Nanobody mutants against a Dactylosporangium anti-sigma factor antagonist

Target, an anti-sigma factor antagonist from Dactylosporangium: MNSDRRSGSGLTITAAAGPGGVVLVASGALDYHSSEHFAAAVNEAFADGAAELVAELSALSYCDSSGVAALVRAHKQAMREGRRFVVRNPDTTLSRVLALTGLDSVLTIEH

Starting nanobody, numbered sequentially along the chain: QVQLVESGGGVVQPGRSLRLSCAASGSLSGYFFVGWYRQAPGKQRELVASIFIDIDFENYADSVKGRFTISRDNSKNTMYLQMNSLKPEDTAVYYCYALKLPSESSSELQPEAYWGQGTQVTVSS

This is the structural model for those sequences.
Amino acid sequence: MNSDRRSGSGLTITAAAGPGGVVLVASGALDYHSSEHFAAAVNEAFADGAAELVAELSALSYCDSSGVAALVRAHKQAMREGRRFVVRNPDTTLSRVLALTGLDSVLTIEH
Amino acid sequence: QVQLVESGGGVVQPGRSLRLSCAASGSLSGYFFVGWYRQAPGKQRELVASIFIDIDFENYADSVKGRFTISRDNSKNTMYLQMNSLKPEDTAVYYCYALKLPSESSSELQPEAYWGQGTQVTVSS
Repeated sequence: MNSDRRSGSGLTITAAAGPGGVVLVASGALDYHSSEHFAAAVNEAFADGAAELVAELSALSYCDSSGVAALVRAHKQAMREGRRFVVRNPDTTLSRVLALTGLDSVLTIEH
Repeated sequence: QVQLVESGGGVVQPGRSLRLSCAASGSLSGYFFVGWYRQAPGKQRELVASIFIDIDFENYADSVKGRFTISRDNSKNTMYLQMNSLKPEDTAVYYCYALKLPSESSSELQPEAYWGQGTQVTVSS
């Protein structure tokens, strides 16, 4: 078990190097119980000096309103610190929520 | 189920102000996003301003930044849009909007979206 994971969470995060910085591969559930785990991984990547952080969501099986809030908080943190935050491969349901809330014009979203 | 009723629209001259209100007939508990959209004749509906309830995050369309302010009463089911320095291009029907996500599943559950009936704002000399 590496330091990128929290025991007892429904969320697994694996950090990998990416072209612009760090890719956080998230699998499982991003929800009320796991949002602090996600926030901690974001903080760690930025504290380690990543200029860009990608949240890779292709393996994410669940995301509720707390999960969406966690993505917005990561965006706000990146803005405060002069960094870039990217949401990659949101599923159909999450993509529709992002469109309905106008977050698709706030967040940087890639597939 | 929440019902949203907008008020405060009207006809005003360029440079003037209006304040729109959106009254909710039920609790907004469990809703995470509320906002204002507008639709001008012949155009698609666009987001104007929004609030994420639980994280104090406000978002504004570029065309209204610095001129419009969204707010809500903390304990009330009412949201406001203060519109200053109005321009002819702000002419539109303004809709109040609320969004709720189901809390129990990552499946293809539909978000629950609620729209008001709209209120007309006309900016002309």

All structures are models, and the binding effects are predicted from them rather than measured.

The first mutant, F52N/I55W, changes CDR2, where Phe52 rests on target Thr101 and Leu103, and Ile55 on Ala69, Val72 and Arg73. It should bind about as well as the starting nanobody, which remains the current lead. Asn52 finds no stable partner, while Trp55 trades Arg73 for Val68. Binder Phe33 and Phe57 now reach Leu103, perhaps covering for the missing ring.

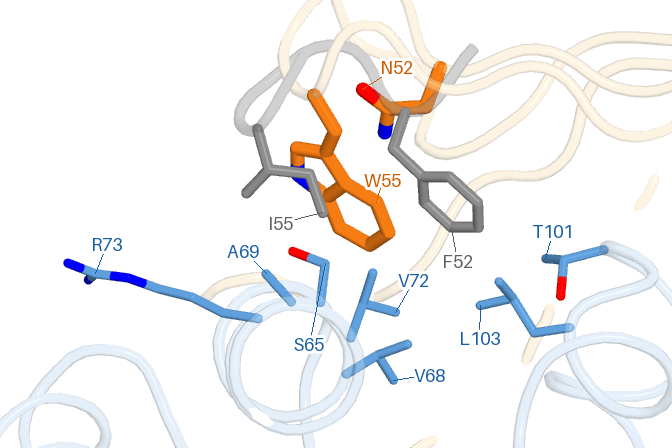
F52N/I55W near target Val68, Val72 and Leu103, with old side chains gray, new ones orange and target residues blue. Each close-up shows one of several predicted models, with close polar atoms joined by dashes; some don't hold up in repeat predictions, and the text doesn't count them.

F57N/S105W replaces CDR2 Phe57, which lies against target Val72, Lys76 and Val106, and CDR3 Ser105, which grazes Tyr62. Its predicted effect is to reduce binding, and it is dropped. The model cannot place this mutant reliably. Losing the ring's hydrophobic contact is a plausible cause, but the bulky Trp105 could also contribute.

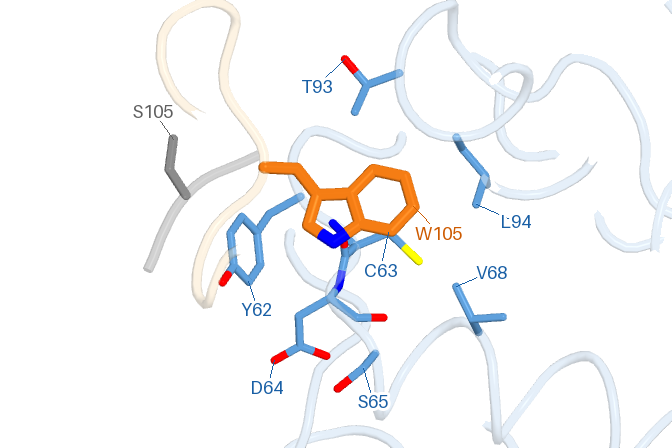
S105W near target Tyr62 and Asp64, with the mutant laid onto the earlier pose.

P102F/P111W removes two CDR3 prolines: Pro102 brushes target Tyr62 and Asp64, and Pro111 sits on Val97 and Leu100. The modelled mutant engages the target about as strongly as the current lead and is not kept. Trp111 adds Arg96, but Phe102 makes no lasting contact, so the extra bulk apparently buys little.

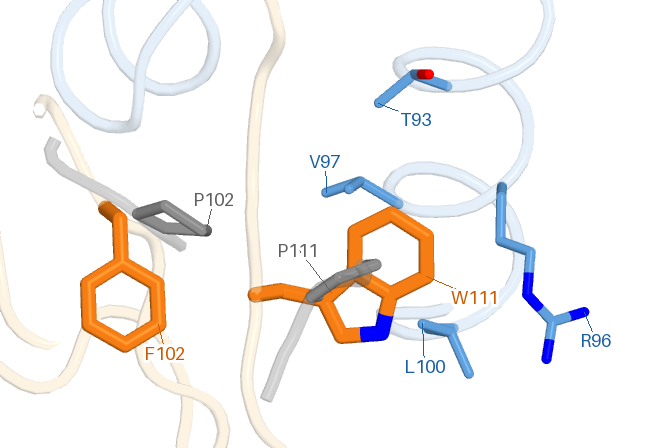
P102F/P111W near target Arg96, Val97 and Leu100.

L101I alters a CDR3 leucine that contacts target Ser65 and Val97. The mutant should bind as well as the current lead, which stays. Ile101 keeps both partners and adds Asp64, suggesting that either branched hydrophobe fits.

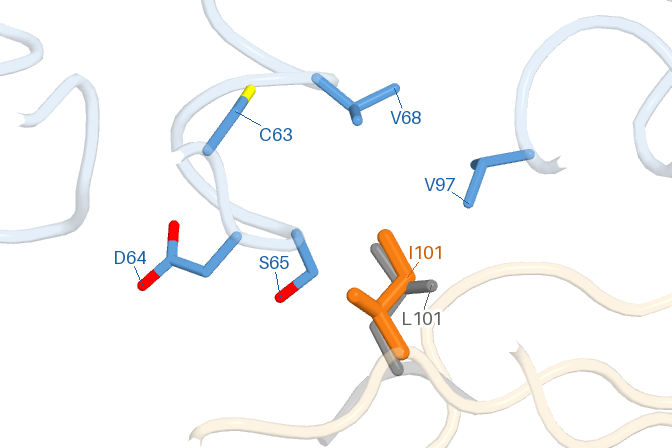
L101I near target Asp64, Ser65 and Val97.

E104D/S106G shortens CDR3 Glu104, which hydrogen-bonds through its backbone to target Tyr62, and Ser106, which leans on the same tyrosine. The pair is expected to leave binding much as it is and is set aside. Gly106 loses its contact, but Asp104 retains the bond, probably because it needs only the main chain.

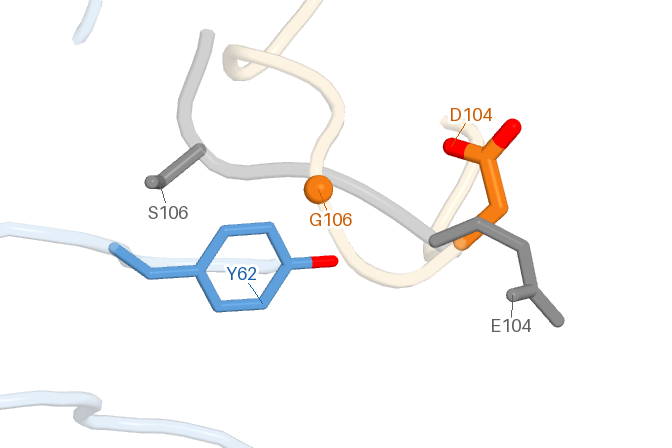
E104D/S106G near target Tyr62, with the old binder laid onto the new pose.

L101M/L109P changes CDR3 Leu101, on target Ser65 and Val97, and Leu109, which skims Thr93. This mutant is predicted to engage the target more strongly and becomes the current lead. Met101 adds Asp64, and the Pro109 backbone hydrogen-bonds to Thr93. Since Ile101 also reaches Asp64 without benefit, that contact is an unlikely explanation. Proline may steady the loop, though methionine's flexibility could matter too.

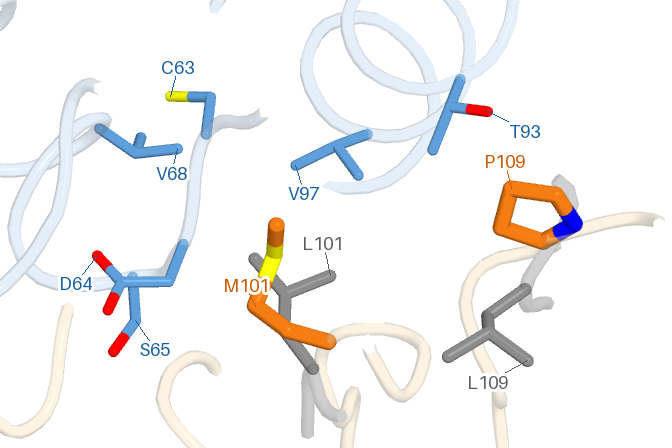
L101M/L109P near target Asp64, Ser65, Thr93 and Val97.

D56E/L99F enlarges CDR2 Asp56, whose backbone bonds to target Lys76, and CDR3 Leu99, which meets Leu100. It should bind less tightly than the current lead and is discarded. Glu56 keeps its bond and Phe99 spreads onto Val97 and Thr101, but Pro109 loses its bond to Thr93 and binder Phe32 leaves Val97. The new ring may be displacing its neighbors.

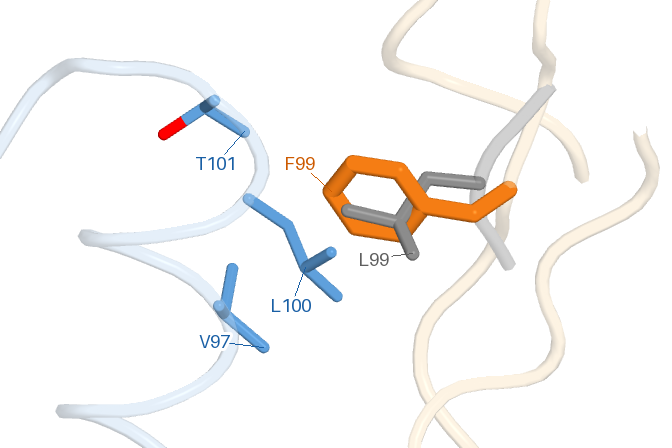
L99F near target Val97, Leu100 and Thr101.

F33Y adds a hydroxyl to CDR1 Phe33, which in the current lead touches target Thr101 and Leu103. Its computed effect is to reduce binding sharply, so it is not adopted. Tyr33 hydrogen-bonds to the Thr101 backbone but leaves Leu103, while binder Ser50 loses its own bond to that backbone. The site may be too tight for the longer side chain.

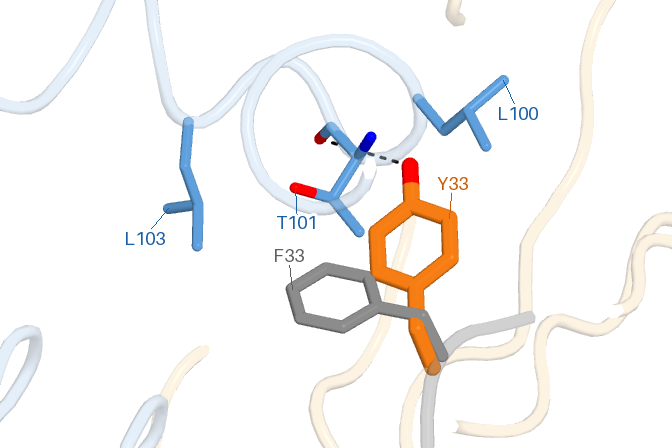
F33Y near target Thr101 and Leu103.

F33N/A113V replaces the same Phe33, on target Thr101 and Leu103, together with CDR3 Ala113, which has no regular partner. The model has it engaging the target more strongly, and it becomes the current lead. Asn33 stays on Thr101 and Val113 reaches Leu100. Binder Phe52 shifts onto Thr101 and Leu103, and Asn59 bonds to the Thr101 backbone. A smaller residue at 33 may make room for this, although the two mutations are not tested separately.

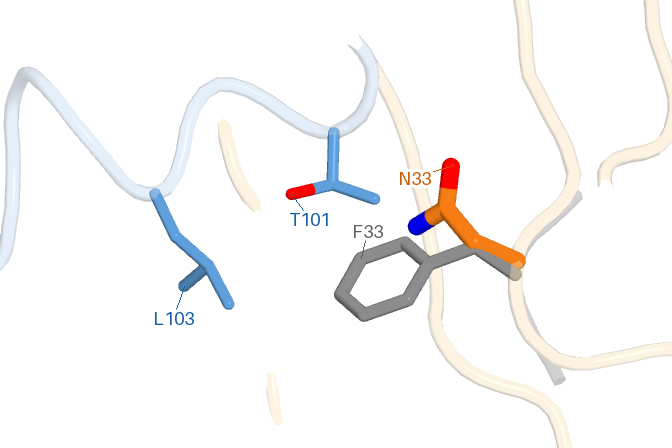
F33N near target Thr101 and Leu103.

F32I/V113I changes CDR1 Phe32, spanning target Ser65, Val68, Val97 and Thr101, and CDR3 Val113, on Leu100. The mutant should bind less tightly than the current lead and is dropped. Ile32 gives up Thr101, Ile113 only grazes Leu100, and binder Met101 comes off Ser65. Either isoleucine might be the wrong shape for its site.

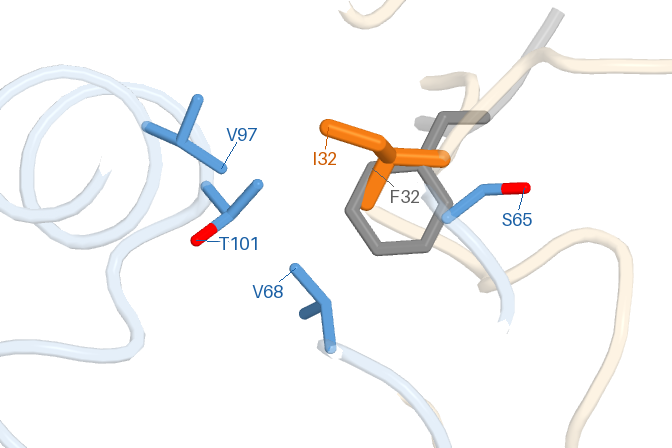
F32I near target Ser65, Val68, Val97 and Thr101.

F32L/I55V again replaces Phe32, with those same partners, and trims CDR2 Ile55, now on target Ala69 and Val72. Its predicted effect is to boost binding, making it the current lead. Leu32 keeps just Ser65 and Val68, while Val55 adds Arg73. Binder Phe57 gains His75 and Met101 gains Val68. Smaller hydrophobes may let the loops settle closer, but neither mutation can be credited alone.

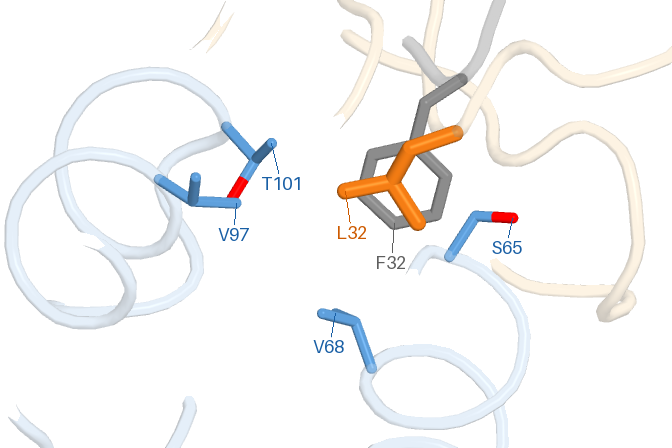
F32L near target Ser65, Val68, Val97 and Thr101.

S103L swaps a CDR3 serine in marginal contact with target Tyr62. Modelled binding is about as strong as for the current lead, which is retained. Leu103 is equally peripheral, so its hydrophobic surface probably goes unused.

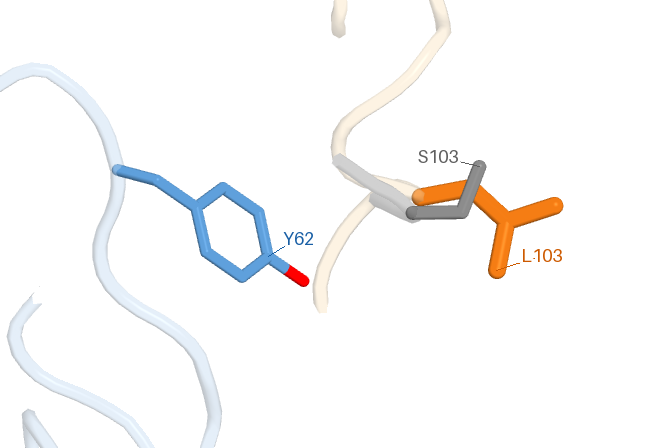
S103L near target Tyr62.

G30R puts a charge on CDR1 Gly30, which lightly touches target Ser65. The mutant should bind about as well as the current lead and is not carried forward. Arg30 finds no consistent partner and presumably faces solvent.

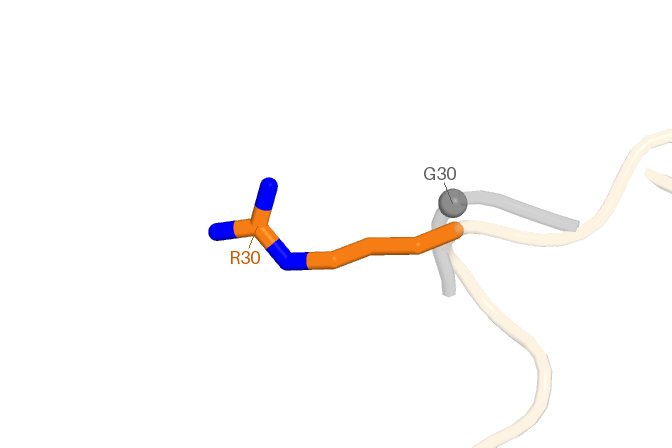
G30R, with no target residue close enough to be drawn.

S50F/P102Q replaces CDR2 Ser50, bonded to the target's Thr101 backbone, and CDR3 Pro102, which now touches Thr93 and bonds through its backbone to Tyr62. The pair is expected to leave binding roughly unchanged, so the current lead stands. Phe50 covers Thr101 and Gly102, and Asn33 takes up a bond to Thr101, but Gln102 disengages. Gains and losses may cancel.

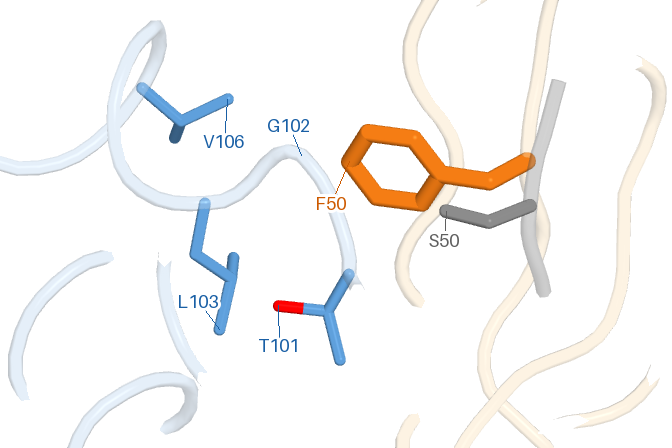
S50F near target Thr101 and Gly102.

N59V replaces CDR2 Asn59, which hydrogen-bonds to the backbone of target Thr101 and Gly102. The mutant is predicted to engage the target more strongly and becomes the current lead. Val59 gives up the bonds and nestles against Gly102 and Val106. Covering this nonpolar patch is probably worth more than hydrogen bonds that water can also supply.

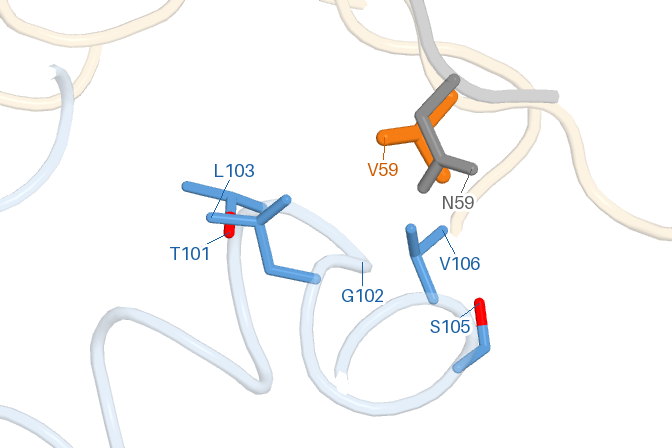
N59V near target Thr101, Gly102 and Val106.

Y97H changes CDR3 Tyr97, by now only brushing target Leu100 and Thr101. It should bind as well as the current lead and is not kept. His97 still grazes Leu100, suggesting that this position now contributes little.

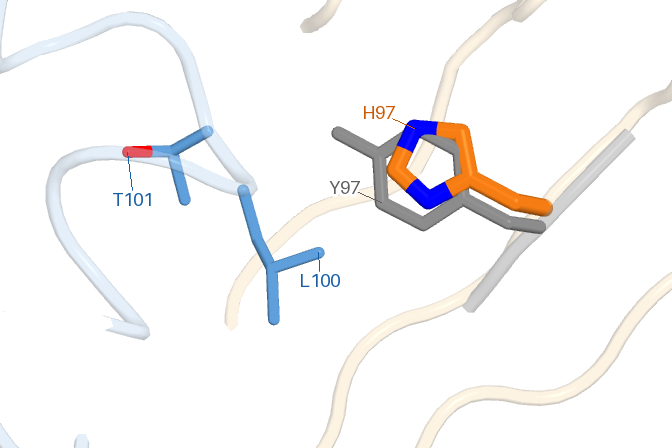
Y97H near target Leu100 and Thr101.

The best design carries F32L/F33N/I55V/N59V/L101M/L109P/A113V. It has a confidently modelled interface and is predicted to bind far better than the starting nanobody.

Its sequence is: QVQLVESGGGVVQPGRSLRLSCAASGSLSGYLNVGWYRQAPGKQRELVASIFIDVDFEVYADSVKGRFTISRDNSKNTMYLQMNSLKPEDTAVYYCYALKMPSESSSEPQPEVYWGQGTQVTVSS

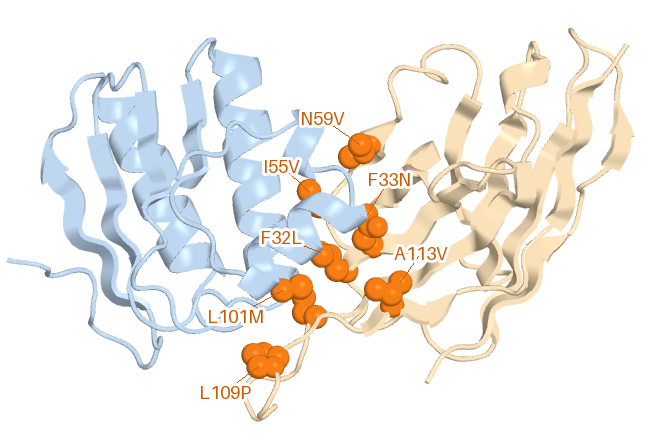
The final complex, with the target pale blue, the binder pale orange and the mutated side chains as orange spheres.

The predictions favor a mostly hydrophobic binder surface against the target's helices. In CDR2, Phe57 spans target Val72, His75, Lys76, Leu103 and Val106, beside the compact Val55 and the ring of Phe52. Val59, on target Gly102 and Val106, is the only gain traced to a single mutation. Aliphatic Leu32 and Met101 cover target Ser65 and Val68, while Leu99 and Pro111 meet Leu100, and a small residue seems to suit position 33.

The favored hydrogen bonds involve main-chain atoms. Binder Tyr37 and Ser50 reach the backbone of target Leu100 and Thr101, and the binder's own backbone meets target Arg73 and Lys76 at positions 54 and 56, Tyr62 at 102 and 104, and Thr93 at Pro109.

The models argue most clearly against tyrosine at binder position 33. Asn57, Phe99 and Ile32 also warrant caution, though each is tested only alongside another mutation. Larger side chains at the peripheral positions 30 and 103 bring no predicted gain.